The target is a zinc ribbon domain-containing protein from Aminobacterium.

Target sequence: MKKVCQNCGMPLEDPSLLGSERNGSLSHDYCIYCYRNGAFEQPRITIDEMIEKCIPFMVAEGFDKEKARQMLSEFLPRLHRWRSH

Starting nanobody binder, numbered sequentially along the chain: QVQLQESGGGLVQAGGSLRLSCAASGSISNALAVGWYRQAPGKEREFVAGIAILDLTNYADSVKGRFTISRDNDTVYLQMNSLKPEDTAVYYCAAVELDPRDFFGLKKYWGQGTQVTVSS

Structure prediction before any mutation:
């Protein structure tokens, strides 16, 4: 299974998309848009806000807006950032 | 400019199968979503299938159960089974990716198209 960003679900196959830790090493869990220097770029964003942020990318490729919201609401909470453990 | 290249089109008899591929000269792995579209002569381009983050997929009603979109590394595929003459069209792939320097920016790219012809 390909790795995905555990915050936004973006594929992490390209190393240039990996985020960074404070010591400069690459994160293998989060993408550069979500996580830099060991910290989330939007540390207080809610999962509902993340869902709304992702919808335009899906709509651009033919997903219905409300269907995209439903799918993201089902699957984004499975990512590590959003689990209630 | 990034260019998408479709391949795998051709002539096939009704009931047959084709597998289309979409690859980028840059990196398709940067795409947050990829879609297949088709345009028959004299008709508007229509959505066929899309794949997004988390491998979430969507299909036009006319192709559900016959077509499967998938992603593997730098390539997105469209497996087309049980083809009908109505599926005859030029098939295009399109990709949406983030601009690395524009946190909310998205950019959509289109391929040149590949002809699919289904004879009866």

All structures and binding outcomes here are predictions, with no experimental measurements behind them.

How do the binder substitutions Asn30 to Pro and Ala94 to Gly affect complex formation? Asn30 in CDR1 rests against target Leu17, while Ala94 in CDR3 grazes target Glu61. Complex formation is predicted to be disfavoured, so the starting design remains the template, the best design so far. No reliable pose emerges, but both substitutions change backbone flexibility and may disturb the loops.

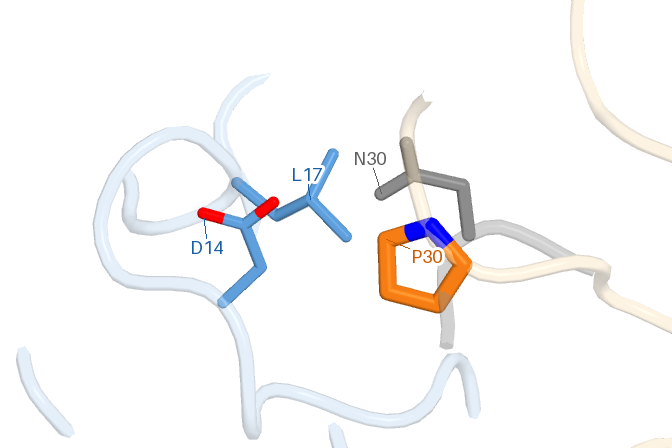
Asn30 to Pro near target Asp14 and Leu17, with the old side chain gray, the new one orange and target residues blue. The close-ups each come from a single predicted structure, whose polar contacts are dashed; some don't hold up in repeat predictions, and the text doesn't count them.

Should we worry about Ala95 to Pro with Phe104 to Tyr? In CDR3, Ala95 skims target Glu61 and Phe104 lies against target Lys53. Yes, binding is predicted to worsen. The variant's placement is uncertain; proline may strain the loop's base, or the added hydroxyl may fit poorly.

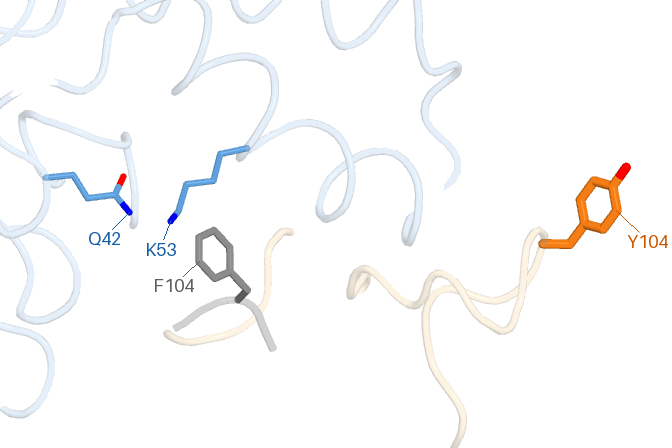
Phe104 to Tyr, overlaid on the earlier pose, near target Gln42 and Lys53.

Is there any benefit from Gly35 to Lys, Gly50 to Leu, Leu54 to Tyr and Phe103 to Pro? Gly35 makes a backbone hydrogen bond to target Glu61, and Gly50 brushes target Glu61 and Phe63. Leu54 in CDR2 meets target Gly9, Phe75 and Leu76, and Phe103 meets target Tyr33 and Gln42. None: the set is a large predicted liability. No dependable pose explains why, though side chains replacing the glycines could crowd the interface.

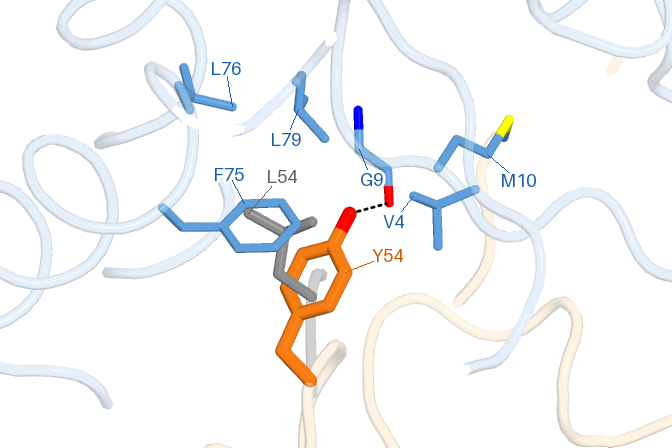
Leu54 to Tyr near target Gly9, Phe75 and Leu76.

Do Ala31 to Leu and Lys108 to Ala improve binding? Ala31 is just within reach of target Pro11. Lys108 forms a salt bridge with target Glu61 and a hydrogen bond to the target's Ala60 backbone. No, predicted binding is worse. The pose is unresolved, but alanine can make neither of lysine's side-chain bonds, a plausible cost.

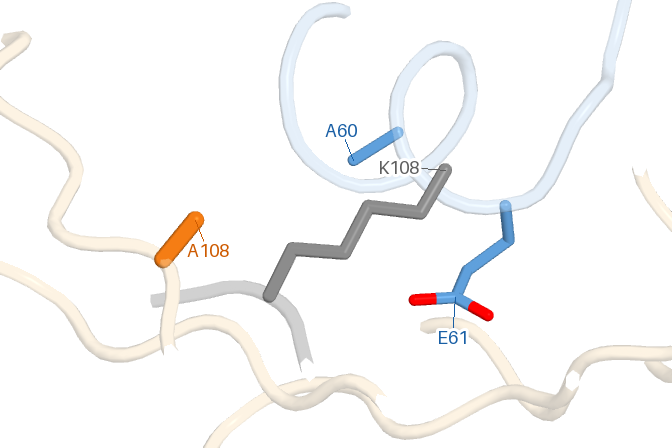
Lys108 to Ala near target Ala60 and Glu61.

What do Leu32 to Tyr and Gly105 to Lys do to complex formation? Leu32 in CDR1 sits against target Met10 and Phe57, and Gly105 grazes that same Phe57. Complex formation is predicted to be strongly favoured, and this variant becomes the template. Tyr32 keeps leucine's partners, reaches target Cys54 and hydrogen-bonds to the target's Cys8 backbone. Lys105 stays peripheral, suggesting that the gain comes from a ring filling this hydrophobic hollow.

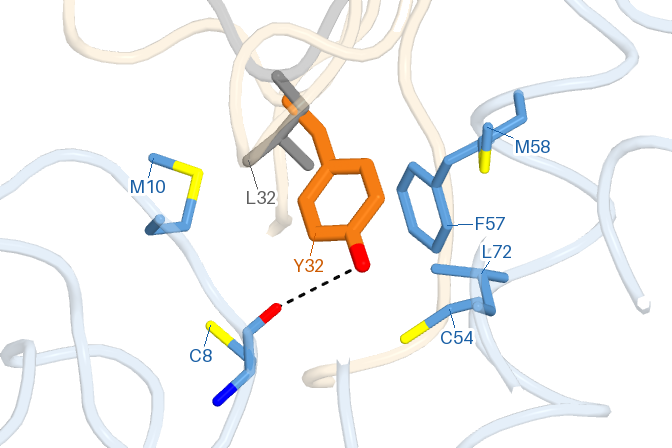
Leu32 to Tyr among target Cys8, Met10, Cys54 and Phe57.

Are Leu56 to Ser and Phe104 to Leu cause for concern? Leu56 covers target Met58, Met71 and Phe75, while Phe104 now nestles among target Gln42, Ile45, Met50 and Lys53. Yes, binding is predicted to worsen greatly. No trustworthy pose results, but both substitutions shrink side chains on largely nonpolar patches, probably leaving them poorly covered.

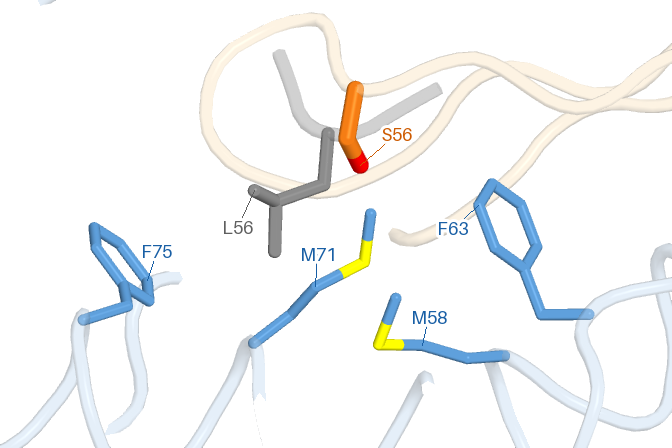
Leu56 to Ser near target Met58, Met71 and Phe75.

Is anything gained from Leu56 to Phe with Phe103 to Lys? Leu56 occupies the patch just described, and Phe103 contacts target Cys8, Tyr33, Cys34 and Met50. No, the pair is a predicted liability. Phe56 retains the old partners and adds target Phe63. Lys103 forms a salt bridge with target Glu41 but keeps only Tyr33 of its former neighbours, so the charge may not repay the lost packing.

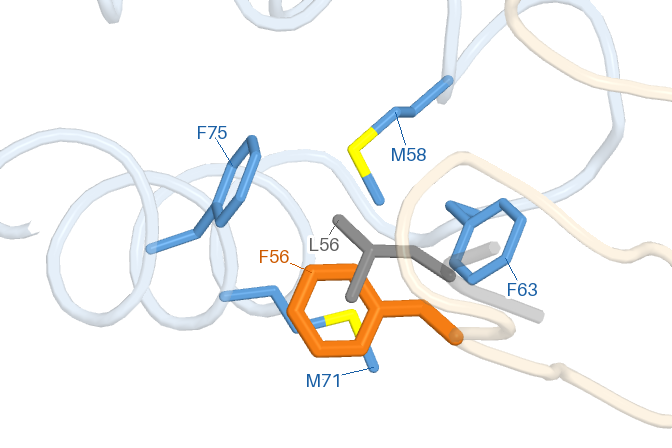
Leu56 to Phe among target Met58, Phe63, Met71 and Phe75.

Does binding improve with Asn30 to Thr and Leu106 to Asn? Asn30 now only skirts target Met10, Leu17 and Tyr33, while Leu106 leans on target Pro56 and Phe57. No, predicted binding is much worse. Thr30 remains marginal, and Asn106 keeps Phe57 but loses Pro56. A polar amide may be unwelcome on this nonpolar surface, though these small contact changes hardly explain so large a drop.

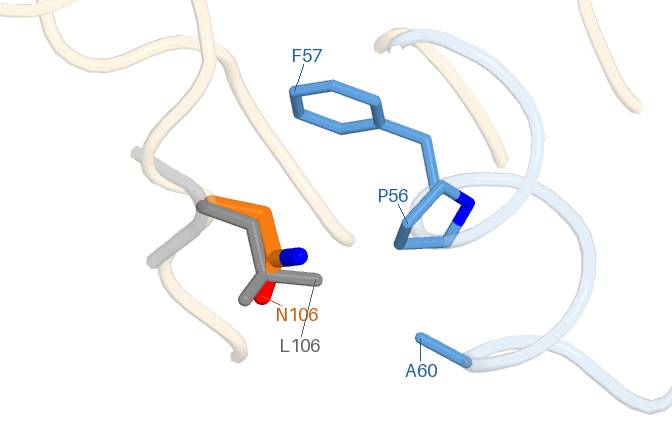
Leu106 to Asn near target Pro56 and Phe57.

How does the complex respond to Phe103 to Tyr and Lys105 to Ile? Phe103 sits among target Cys8, Tyr33, Cys34 and Met50, and Lys105 brushes target Phe57. Its formation is predicted to be strongly disfavoured. Ile105 adds nothing, Tyr103 loses Cys8 and Met50, and binder Tyr32 and Ile53 slip off target Met10. The hydroxyl may displace the ring, or branched isoleucine may distort the loop.

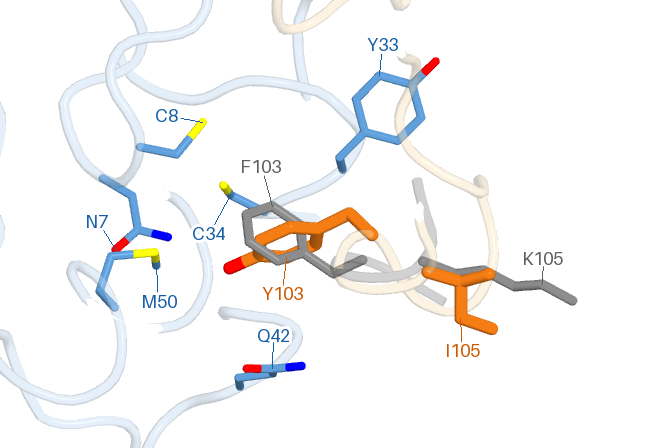
Phe103 to Tyr and Lys105 to Ile, with target Cys8, Tyr33, Cys34 and Met50.

Might Thr57 to Ser and Phe104 to Ile damage binding? Thr57 lightly touches target Phe63 and Met71, while Phe104 fills the site between target Gln42, Ile45, Met50 and Lys53. Yes, a large loss is predicted. Ser57 behaves like threonine, but Ile104 merely grazes target Lys53 and Phe57, and binder Phe103 loses target Tyr33 and Cys34. The ring at 104 probably supplies reach and supports its neighbour.

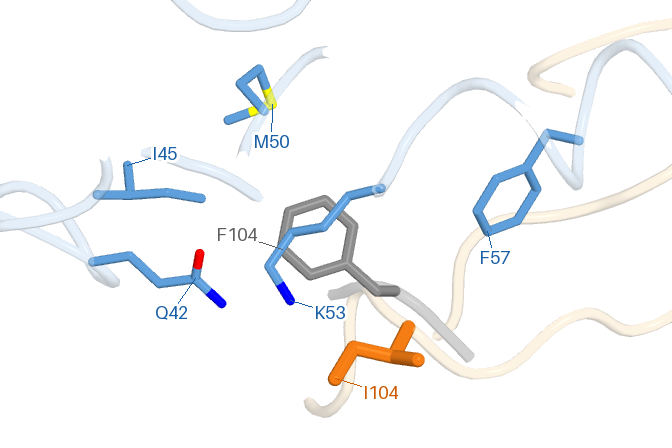
Phe104 to Ile near target Gln42, Ile45, Met50 and Lys53.

Do Gly35 to Ile and Leu106 to Ser offer any benefit? Gly35 bonds through its backbone to target Glu61, and Leu106 rests on target Pro56 and Phe57. None: the predicted penalty is large. The variant cannot be placed with confidence. As with lysine earlier, bulk at 35 may obstruct Glu61, though Ser106 could also contribute.

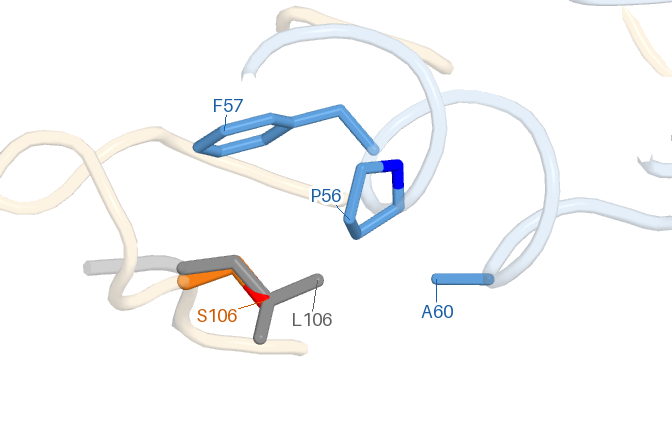
Leu106 to Ser, overlaid on the earlier pose, near target Pro56 and Phe57.

Do Leu98 to Tyr and Phe104 to Arg strengthen binding? Leu98 in CDR3 touches target Met10, Tyr33 and Phe57, and Phe104 holds its site beside target Ile45 and Met50. No, binding is predicted to weaken. Tyr98 loses Phe57, Arg104 finds no stable partner, and binder Phe103 leaves target Cys8, Cys34 and Met50. Again, losing the ring at 104 seems to loosen the loop's grip.

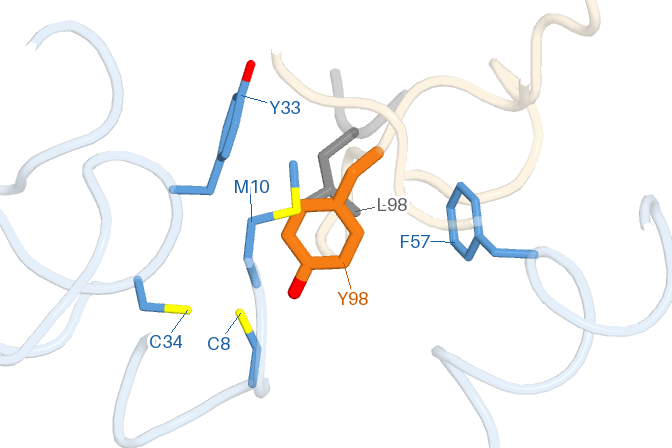
Leu98 to Tyr near target Met10, Tyr33 and Phe57.

What follows for the complex from Tyr32 to Phe and Glu97 to Asn? Tyr32 bonds to the target's Cys8 backbone and contacts target Met10, Cys54 and Phe57, while Glu97 only skims Phe57. Complex formation is predicted to be favoured, making this the new template. Phe32 keeps the packing without the hydrogen bond, and Asn97 stays peripheral. The hollow may prefer a ring with no hydroxyl to bury.

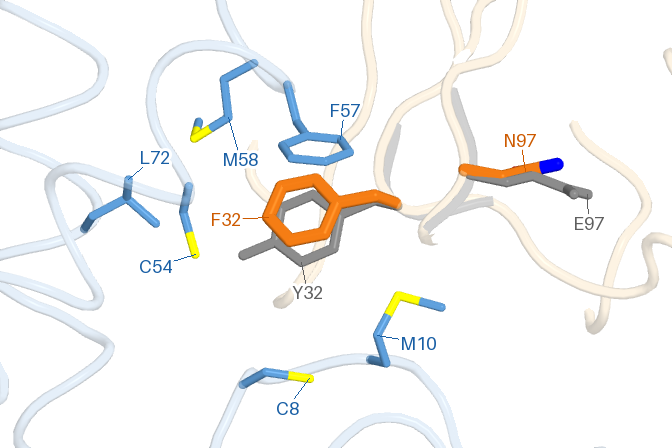
Tyr32 to Phe among target Cys8, Met10, Cys54 and Phe57.

Should we be uneasy about Asn97 to Glu and Lys105 to Gly? Both present residues sit at the fringe of target Phe57. No, predicted binding is about the same, and the template is kept. The restored residues are equally peripheral. This variant differs from the starting design only by Phe32, so that substitution alone can account for the gain so far.

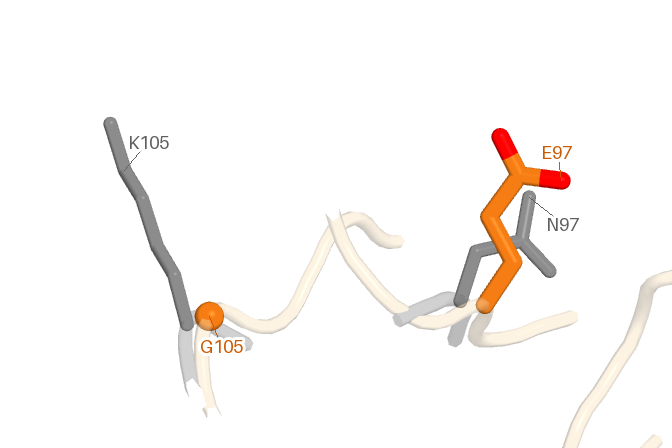
Asn97 to Glu and Lys105 to Gly, with no target residue close enough to draw.

Is there an advantage in Leu98 to Pro with Leu106 to Gly? Leu98 contacts target Met10, Tyr33 and Phe57, and Leu106 contacts target Pro56 and Phe57. Yes, there is a predicted benefit, and both enter the template. Pro98 keeps leucine's partners, Gly106 largely withdraws, and binder Phe103 gains Phe57. Proline may brace the loop while glycine lets it settle. Leucine at 106 is thus dispensable here, although the Asn and Ser variants fared badly.

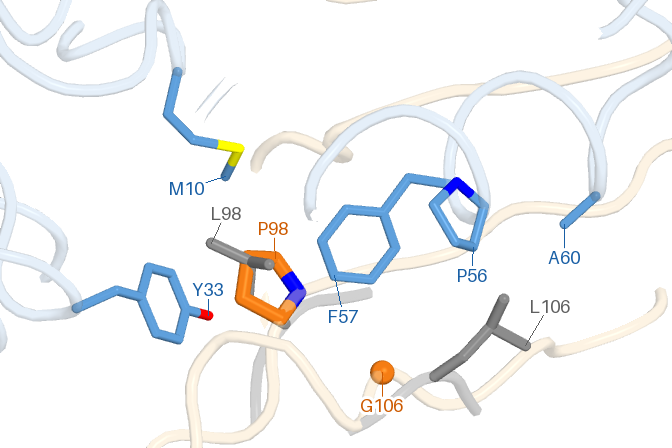
Leu98 to Pro and Leu106 to Gly near target Met10, Tyr33, Pro56 and Phe57.

Do Val34 to Asn, Leu54 to Phe, Val96 to Thr and Asn97 to Glu improve binding? Val34 grazes target Glu61, Leu54 meets target Val4, Gly9 and Phe75, Val96 rests on target Phe57, and Asn97 skirts target Met10 and Phe57. Yes, binding is predicted to improve, and the template takes all four. Phe54 trades Val4 for target Leu76 and Leu79. Thr96 adds target Ala60 and hydrogen-bonds to Glu61 through both backbone and side chain. Asn34 and Glu97 remain marginal, so Phe54 and Thr96 are the likelier contributors, though neither is tested alone.

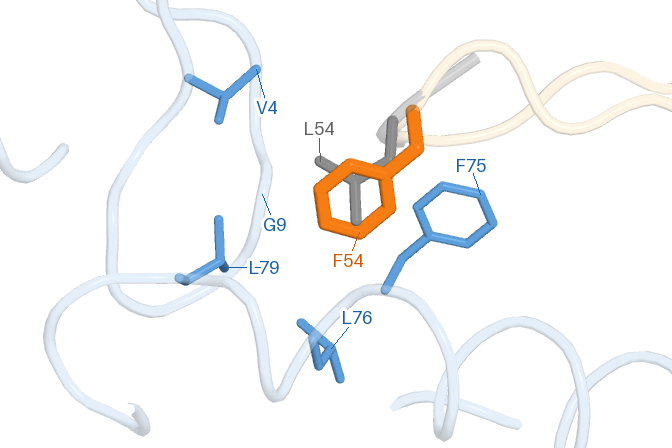
Leu54 to Phe near target Gly9, Phe75, Leu76 and Leu79.

How do Asn58 to His and Pro98 to Ala affect complex formation? Asn58 in CDR2 bonds to the target's Gly62 backbone and touches target Phe63, while Pro98 contacts target Met10, Tyr33 and Phe57. Complex formation is predicted to be disfavoured. His58 loses the hydrogen bond, Ala98 loses Met10, and binder Phe103 leaves Phe57. Either the missing bond or a looser CDR3 could be responsible.

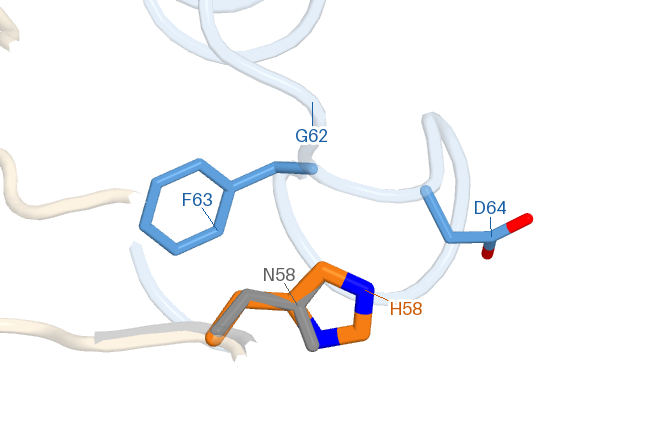
Asn58 to His near target Gly62, Phe63 and Asp64.

The best design overall is the template carrying Phe32, Asn34, Phe54, Thr96, Pro98, Lys105 and Gly106. It has a confidently modelled interface and is predicted to bind far better than the starting design.

Final sequence: QVQLQESGGGLVQAGGSLRLSCAASGSISNAFANGWYRQAPGKEREFVAGIAIFDLTNYADSVKGRFTISRDNDTVYLQMNSLKPEDTAVYYCAATEPDPRDFFKGKKYWGQGTQVTVSS

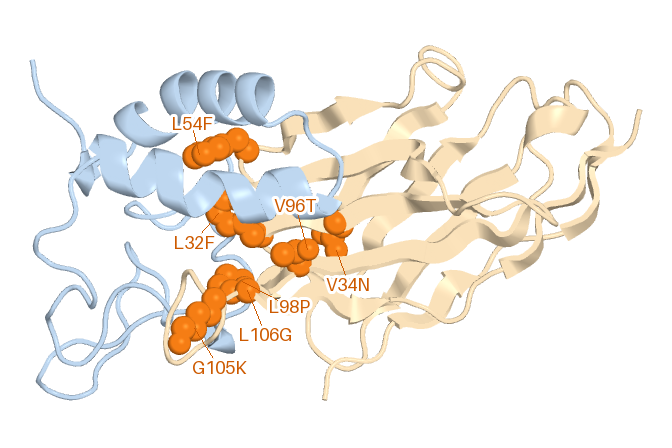
The final complex, with the target pale blue, the binder pale orange and side chains that differ from the start as orange spheres.

For this target, the predictions favour broad hydrophobic coverage. The clearest preference is for phenylalanine at binder position 32, against target Met10, Cys54 and Phe57. In CDR2, Ile53, Phe54 and Leu56 cover the nonpolar surface around target Met71, Leu72 and Phe75. In CDR3, Pro98 and Phe103 meet target Tyr33 and Phe57, while Phe104 reaches target Ile45 and Met50.

The favoured polar contacts centre on target Glu61, held by the binder's Gly35 backbone, Tyr37, Thr96 and Lys108, with binder Asn58 bonding to the target's Gly62 backbone nearby. Binder positions 97 and 105 look more tolerant.

The predictions argue against replacing binder Phe103 or Phe104, even with tyrosine, and against bulk at 35, serine at 56, asparagine or serine at 106, or removing Lys108. These warnings come from combined substitutions, so the blame on any one is an inference.